The target is an HPt domain-containing protein from Leptospira, possibly a single domain of it.

Target sequence: MYFHLNLTLALKYKNRFCFFIQAFKDVLNRRNVYRKVAFLNAKIGNTLGEVVDMLVDWNRLDSLKQSDDDDEIAWLKEMVESLLTNMEIRIKNIVRFAEEKKDVELQAELHQTKGVSANFGLEDLRTLVAEAEQFLKTGDQDRSYTLGLKTTVVWEQTRDELKKKFGIF

Starting binder sequence: DYDEIFKEVPETLKEALRGVTFAILMNAIEITPEELKELLKFLAERTKEAKPYKSKNSKVLKFEFKSGKILYVPM

The predicted pose of the binder on its target:
């Protein structure tokens, strides 16, 4: 079976990189068992408090900078500009796959959108696509399609906040 | 502290480290801020040289470690 796979060079690089990152995280997490327990406890405490809806977790987004130098601020803006372009495509795909009831493609796009949203702190979008993916996995396709269609409005709100924050017009 | 290490890194390595961050985030590789900081610290401490590398139709960043091992980062 694996001898019939035609892997592009780009896919080979991506797969090796993903493997490296996952291996690094596994080693790091074994070293930081105490920190991992403290993180889980903090998350449990936050869950017990009032849930706060967030379009963008600005602390998460700001944490992507390695310093507050002007070059780092400019780089973060460039990265957000790339995010805006990428997300427009992903949201259009989610809507199309939900309308066409293409469940395999929909799940893949929801899963990827969840990952990118988590990484950039797009919390309302992350929560929405995570719920849509979960309904799809558990056989409630109609609720998944409904939530998938709602991603347009949540993305537009998130996009507008990102544009305001970074002066992108 | 990573802020101190980052300030001592050559500018070309800083750009390569930003490329690592971009590749992780845009390929939906899940990472916490703490994990990312530790990864970038690891790379900053161990990388001898990082530069663009073009292989056929693929553009990547080539990290050569002080050990001689190579890491390719998709662009």
């Amino acid at each position: 079976m694996y001898f019939h796979l035609n892997l592009t060079l780009a896919l080979k690089y991506k797969n090796r990189f993903c493997f490296f990152i996952q291996a690094f995280k596994d080693v790091l997490n074994r070293r930081n068992v105490y920190r991992k327990v403290a993180f889980l406890n903090a998350k449990i405490g936050n869950t017990l408090g009032e849930v706060v809806d967030m379009l963008v977790d600005w602390n998460r987004l700001d944490s992507l900078k390695q310093s507050d130098d002007d070059d780092e601020i400019a780089w973060l803006k460039e990265m957000v500009e790339s995010l805006l372009t990428n997300m427009e495509i992903r949201i259009k795909n989610i809507v199309r796959f939900a309308e066409e009831k293409k469940d395999v493609e929909l799940q893949a796009e929801l899963h990827q959108t969840k990952g990118v949203s988590a990484n950039f702190g797009l919390e309302d979008l992350r929560t929405l696509v995570a719920e849509a993916e979960q309904f799809l996995k558990t056989g409630d396709q109609d609720r998944s399609y409904t939530l998938g269609l709602k991603t347009t409005v949540v993305w537009e709100q998130t996009r507008d906040e990102l544009k305001k924050k970074f002066g992108i017009f | 502290d990573y802020d101190e290490i980052f300030k001592e890194v050559p500018e070309t390595l800083k750009e390569a480290l930003r490329g690592v961050t971009f590749a992780i985030l845009m390929n939906a590789i899940e990472i916490t801020p703490e994990e990312l900081k530790e990864l970038l610290k690891f790379l900053a401490e161990r990388t001898k040289e990082a530069k663009p590398y073009k292989s056929k139709n693929s553009k990547v960043l080539k990290f050569e470690f002080k050990s001689g091992k190579i890491l390719y980062v998709p662009m």

Every structure and binding outcome described here was predicted by computer, and none was measured.

## Candidate 1: Phe42 to Asn

Introduced into the starting binder, our initial reference, Phe42 to Asn was a large setback for predicted binding. Phe42, on the binder's third helix, had rested against the target's Phe24, whereas the small, polar Asn only grazed target Arg31. The binder shifted, with its Val20 and Ile24 leaving target Phe17 and its Leu43 moving onto target Phe24. The aromatic pairing probably helped seat it.

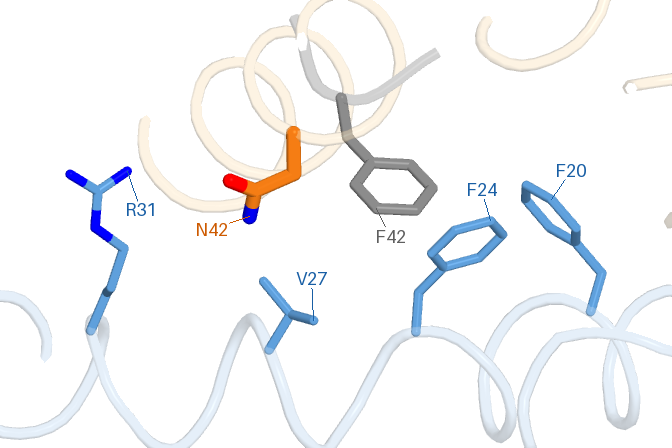
Phe42 to Asn near target Phe20, Phe24, Val27 and Arg31, with the old side chain gray, the new one orange and target residues blue. These views use one predicted model apiece and draw its polar contacts as dashes; the description keeps to bonds found in a majority of the models.

## Candidate 2: Ala28 to Gly

The Ala28 to Gly variant was predicted to bind far worse. Ala28, in the loop after the binder's second helix, had sat against target Gln112 and Gly115; with Gly, the binder could not be placed reliably. Glycine removes a methyl group and frees the backbone, so either lost packing or a looser loop could have been responsible.

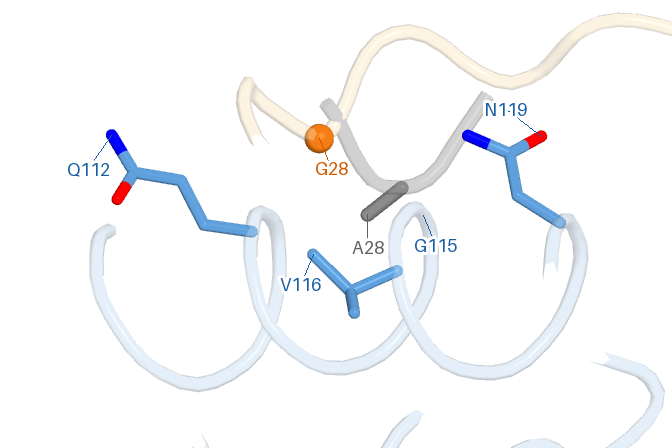
Ala28 to Gly beside target Gln112, Gly115, Val116 and Asn119.

## Candidate 3: Met26 to Ala

When Met26 to Ala was introduced, the modelled complex was much weaker. From the binder's second helix, Met26 had reached target Leu83, Asn86 and Phe120. The variant had no dependable docking position. Methionine's long, flexible chain can mould itself to such a largely nonpolar patch, which Ala presumably left unfilled.

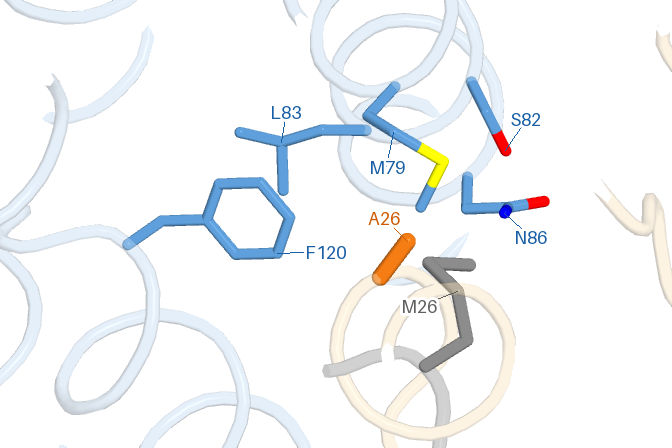
Met26 to Ala among target Met79, Ser82, Leu83, Asn86 and Phe120.

## Candidate 4: Leu40 to Thr

In this binder, Leu40 to Thr came out as a major setback for predicted binding. Leu40 had lain against Gln66 in a target loop, and with Thr the arrangement of the complex became uncertain. That modest contact hardly explains so large an effect. Thr is shorter, more polar and less suited to helices, so it may have disturbed the binder's own third helix.

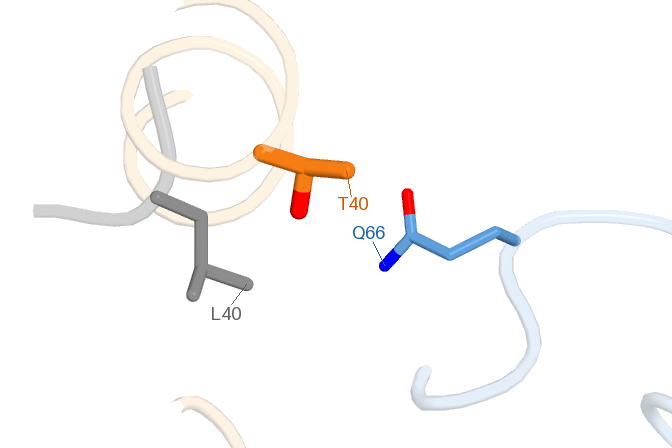
Leu40 to Thr next to target Gln66.

## Candidate 5: Ile24 to Asn

The Ile24 to Asn variant bound far worse in the prediction. Ile24, on the binder's second helix, had nestled against target Phe17 and Ile21, and no convincing binding mode emerged without it. Asn is similar in size, but its amide needs hydrogen-bond partners that those greasy side chains cannot supply, which I suspect was the trouble.

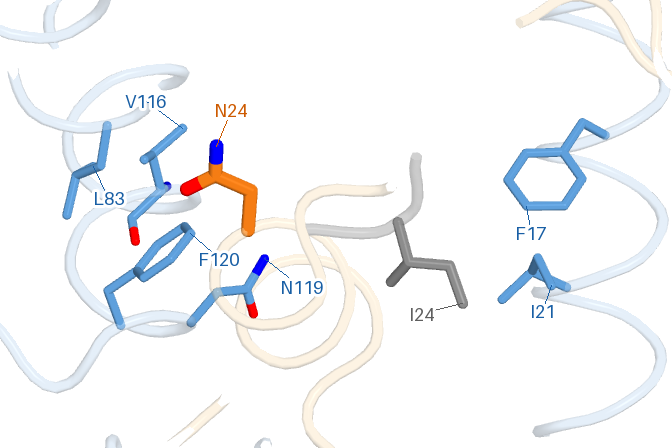
Ile24 to Asn, overlaid on the reference pose, with target Phe17, Ile21, Val116 and Phe120.

## Candidate 6: Tyr72 to Trp

With Tyr72 swapped to Trp, the computed complex was far weaker. Tyr72, on the binder's third strand, had leaned on target Tyr13, while the Trp variant found no reliable placement. Aromatic character alone was evidently insufficient; the larger indole may not have fitted, or the hydroxyl may have been missed.

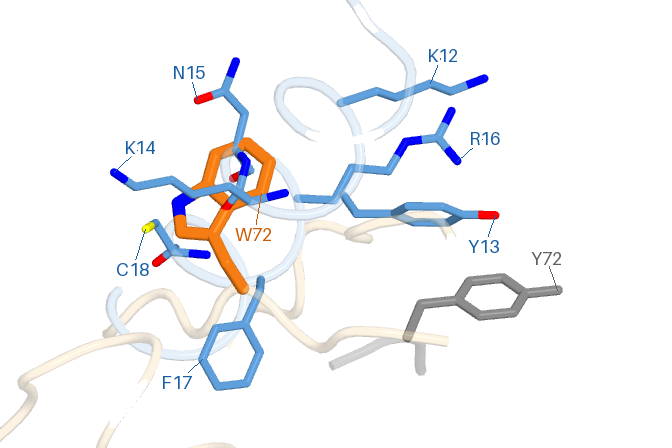
Tyr72 to Trp, overlaid on the reference pose, near target Tyr13, Lys14, Arg16 and Phe17.

## Candidate 7: Thr21 to Met

Introduced into the binder's second helix, Thr21 to Met was a severe setback for predicted binding. Thr21 had touched target Trp75. Met kept that partner and also met target Phe24 and Val27, but with the binder docked differently. The longer chain probably could not be accommodated in the original arrangement, so its new contacts were no sign of a better fit.

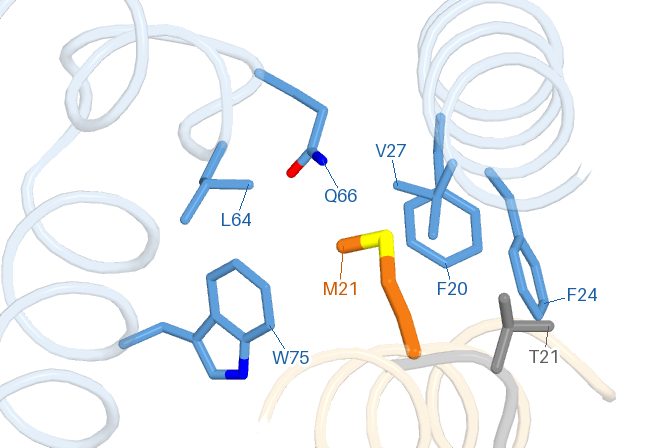
Thr21 to Met, with the reference binder overlaid on the new pose, near target Phe24, Val27 and Trp75.

## Candidate 8: Phe42 to Leu

The Phe42 to Leu variant was expected to bind much worse. Leu lost the contact with target Phe24 and merely brushed target Leu28. As with Asn, the binder slid, its Val20 and Ile24 came off target Phe17, and its Leu43 took over at target Phe24. Since polar and aliphatic replacements fared alike, the ring's size and flat shape seemed to matter beyond simple hydrophobicity.

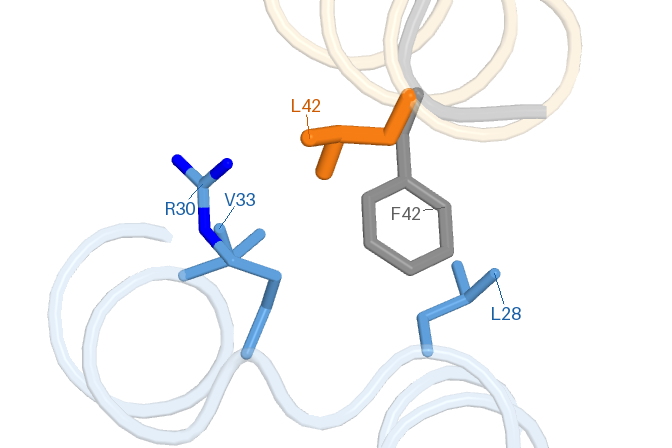
Phe42 to Leu, with the reference binder overlaid on the new pose, near target Leu28, Arg30 and Val33.

## Candidate 9: Leu39 to Val

When Leu39 to Val was introduced, the predicted complex weakened sharply. Leu39, on the binder's third helix, had fitted against target Ile21 and Phe24; with Val, the docking was unresolved. Val is nonpolar too, but shorter and branched close to the backbone, so it probably fell short of that surface.

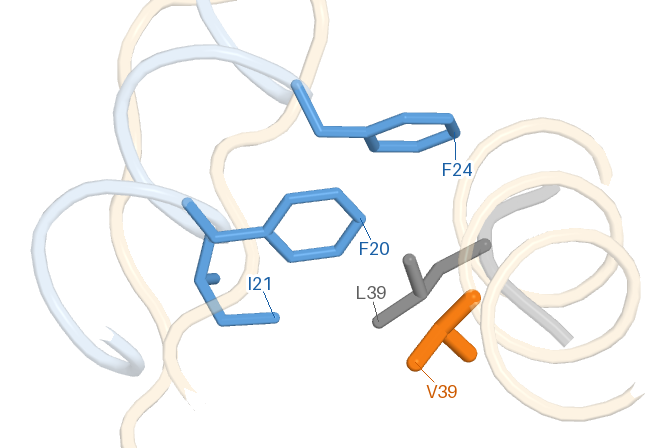
Leu39 to Val, overlaid on the reference pose, with target Phe20, Ile21 and Phe24.

## Candidate 10: Phe22 to Tyr

Introduced into this binder, Phe22 to Tyr was an improvement for predicted binding. The ring, on the second helix, stayed against target Met79 and Ser82, and binder Met26 gained a contact with Ser82. A hydroxyl may suit this partly polar surface while preserving the ring's packing, although no new hydrogen bond appeared. This candidate became the reference.

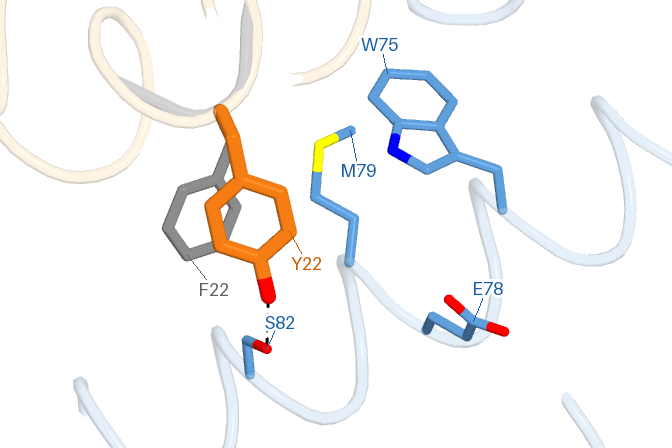
Phe22 to Tyr beside target Trp75, Glu78, Met79 and Ser82.

## Candidate 11: Ile5 to Glu

The Ile5 to Glu variant was predicted to bind better. Neither side chain, on the binder's first helix, made steady contact with the target. Elsewhere, binder Phe6 lost touch with target Glu72, and binder Met26 with target Ser82, so the contacts did not explain the gain. Glu may simply be more comfortable near the start of a helix. The swap joined Tyr22 in the new reference.

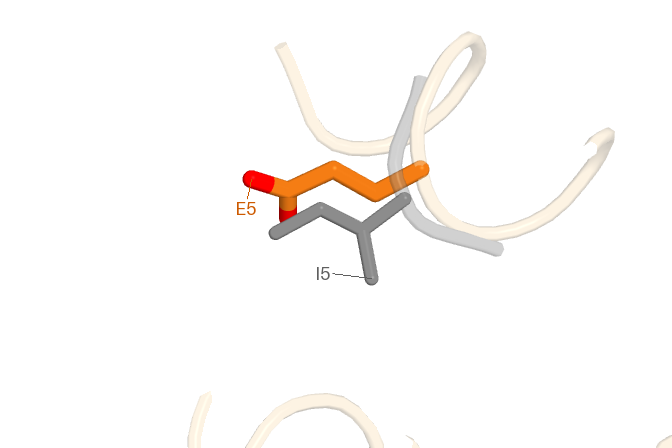
Ile5 to Glu, with no target residue near enough to be drawn.

## Candidate 12: Ala28 to Gly, with Glu5 and Tyr22

When Ala28 to Gly was introduced into this reference, the modelled complex was far weaker. Ala had still been lodged against target Gln112 and Gly115, and Gly again left the binder without a trustworthy position. Seeing this in both backgrounds strengthened the case that the loop needed Ala's methyl group or its backbone restraint.

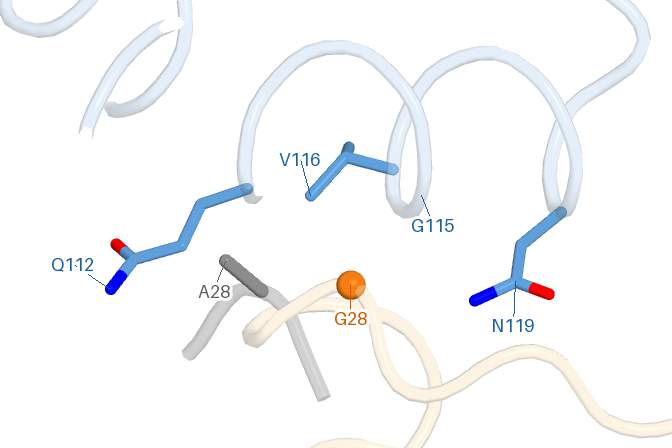
Ala28 to Gly with target Gln112, Gly115, Val116 and Asn119.

## Candidate 13: Asp3 to Ser

In the binder's first helix, Asp3 to Ser was a neutral change for predicted binding. Both small, polar side chains touched Ser67 in a target loop, suggesting that the negative charge contributed little there. The reference kept Asp3.

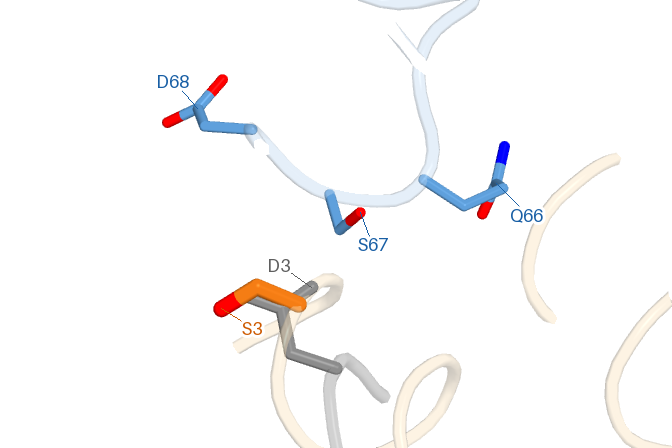
Asp3 to Ser near target Gln66, Ser67 and Asp68.

## Candidate 14: Leu25 to Ile

The Leu25 to Ile variant bound worse in the prediction. Like Leu, Ile reached from the binder's second helix to target Leu64, Met79, Asn119 and Phe120, but the backbone hydrogen bond to Asn119 disappeared. Branching nearer the main chain may have nudged it out of position. Binder Met26 regained target Ser82, yet that did not compensate, and Leu25 stayed.

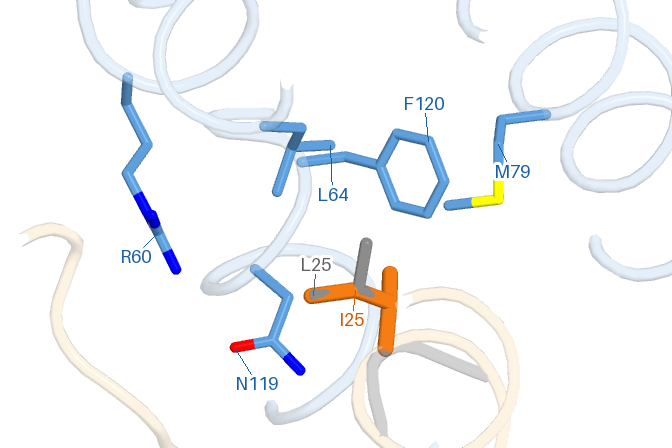
Leu25 to Ile among target Arg60, Leu64, Met79, Asn119 and Phe120.

## Candidate 15: Ile29 to Val

With Ile29 swapped to Val, the computed complex was much weaker. This binder loop residue had pressed against target Phe17, Cys18 and Ile21 while its backbone hydrogen-bonded to target Asn119. The Val variant could not be docked with any certainty. Val is only one carbon smaller, which suggests a very close fit was holding the loop in place.

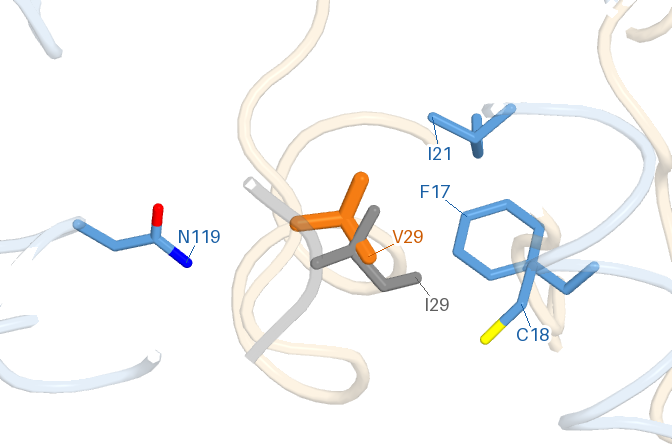
Ile29 to Val, overlaid on the reference pose, with target Phe17, Cys18, Ile21 and Asn119.

## Candidate 16: Lys56 to Arg

Introduced into a loop between the binder's strands, Lys56 to Arg made no real difference to predicted binding. Lys had skimmed target Asn6, and Arg skimmed target Leu9 instead. Neither engaged the target closely, which probably explains the indifference. The reference was unchanged.

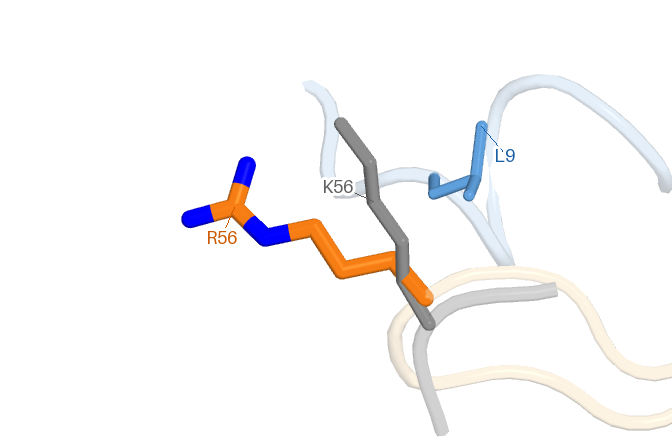
Lys56 to Arg near target Leu9.

## Candidate 17: Lys56 to Glu

The Lys56 to Glu variant was predicted to bind about as well as the reference. Glu made only glancing contact with target Asn6 and Leu9. Binder Phe6 recovered target Glu72, while binder Ser58 lost target Leu9. With even a charge reversal tolerated, this position looked peripheral, and Lys56 was retained.

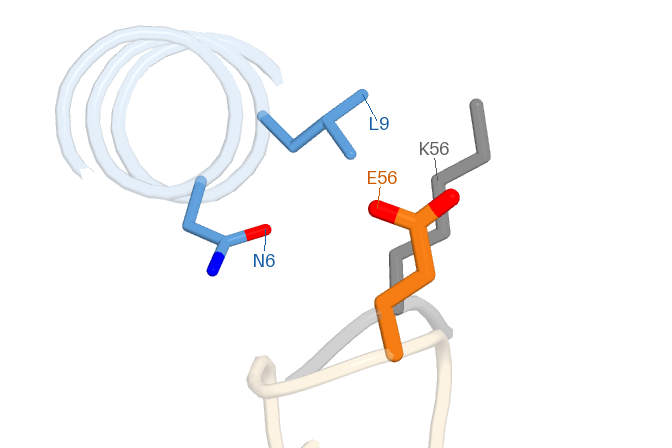
Lys56 to Glu near target Asn6 and Leu9.

## What the predictions favor

The best design was candidate 11, carrying Phe22 to Tyr and Ile5 to Glu. It was predicted to bind far better than the starting binder, with a confidently modelled interface.

Final binder sequence: DYDEEFKEVPETLKEALRGVTYAILMNAIEITPEELKELLKFLAERTKEAKPYKSKNSKVLKFEFKSGKILYVPM

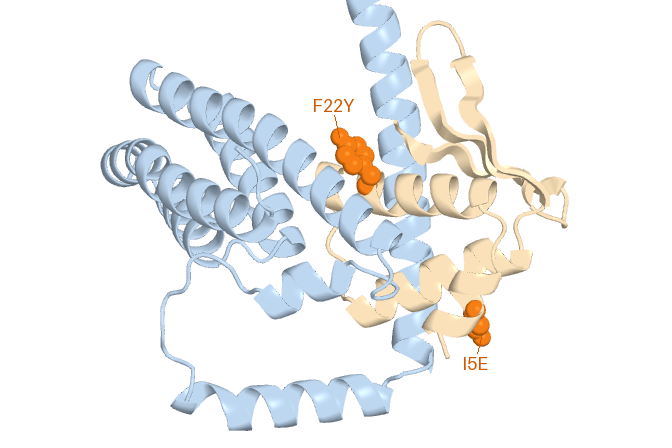
The final complex, with the target pale blue, the binder pale orange and the changed side chains, Glu5 and Tyr22, as orange spheres.

The predictions favored closely fitted nonpolar side chains across the target's helices. One surface, formed by target Phe17, Cys18, Ile21 and Phe24, took the binder's Ile24, Ile29 and Leu39 and the ring of its Phe42. Another, around target Leu64, Met79, Leu83 and Phe120, took the binder's Leu25 and long Met26. Backbone hydrogen bonds from binder Leu25 and Ile29 to target Asn119 accompanied this packing.

Nearby, the preferred binder residues were a compact Thr21 against target Trp75, Tyr22 against target Met79 and Ser82, Ala28 against target Gln112 and Gly115, Leu40 against target Gln66, and Tyr72 against target Tyr13. Binder Arg18 formed salt bridges with target Asp71 and Glu72, though it was never varied. Away from the core, binder position 5 favored Glu over Ile, while positions 3 and 56 tolerated the polar and charged swaps tried.

The changes to avoid, by these predictions, were shortening the binder's nonpolar anchors or making them polar, putting Gly at 28, and adding bulk at 21 or 72. Even Leu to Ile or Ile to Val carried a predicted cost, so this target appeared to want the right shape as much as the right chemistry.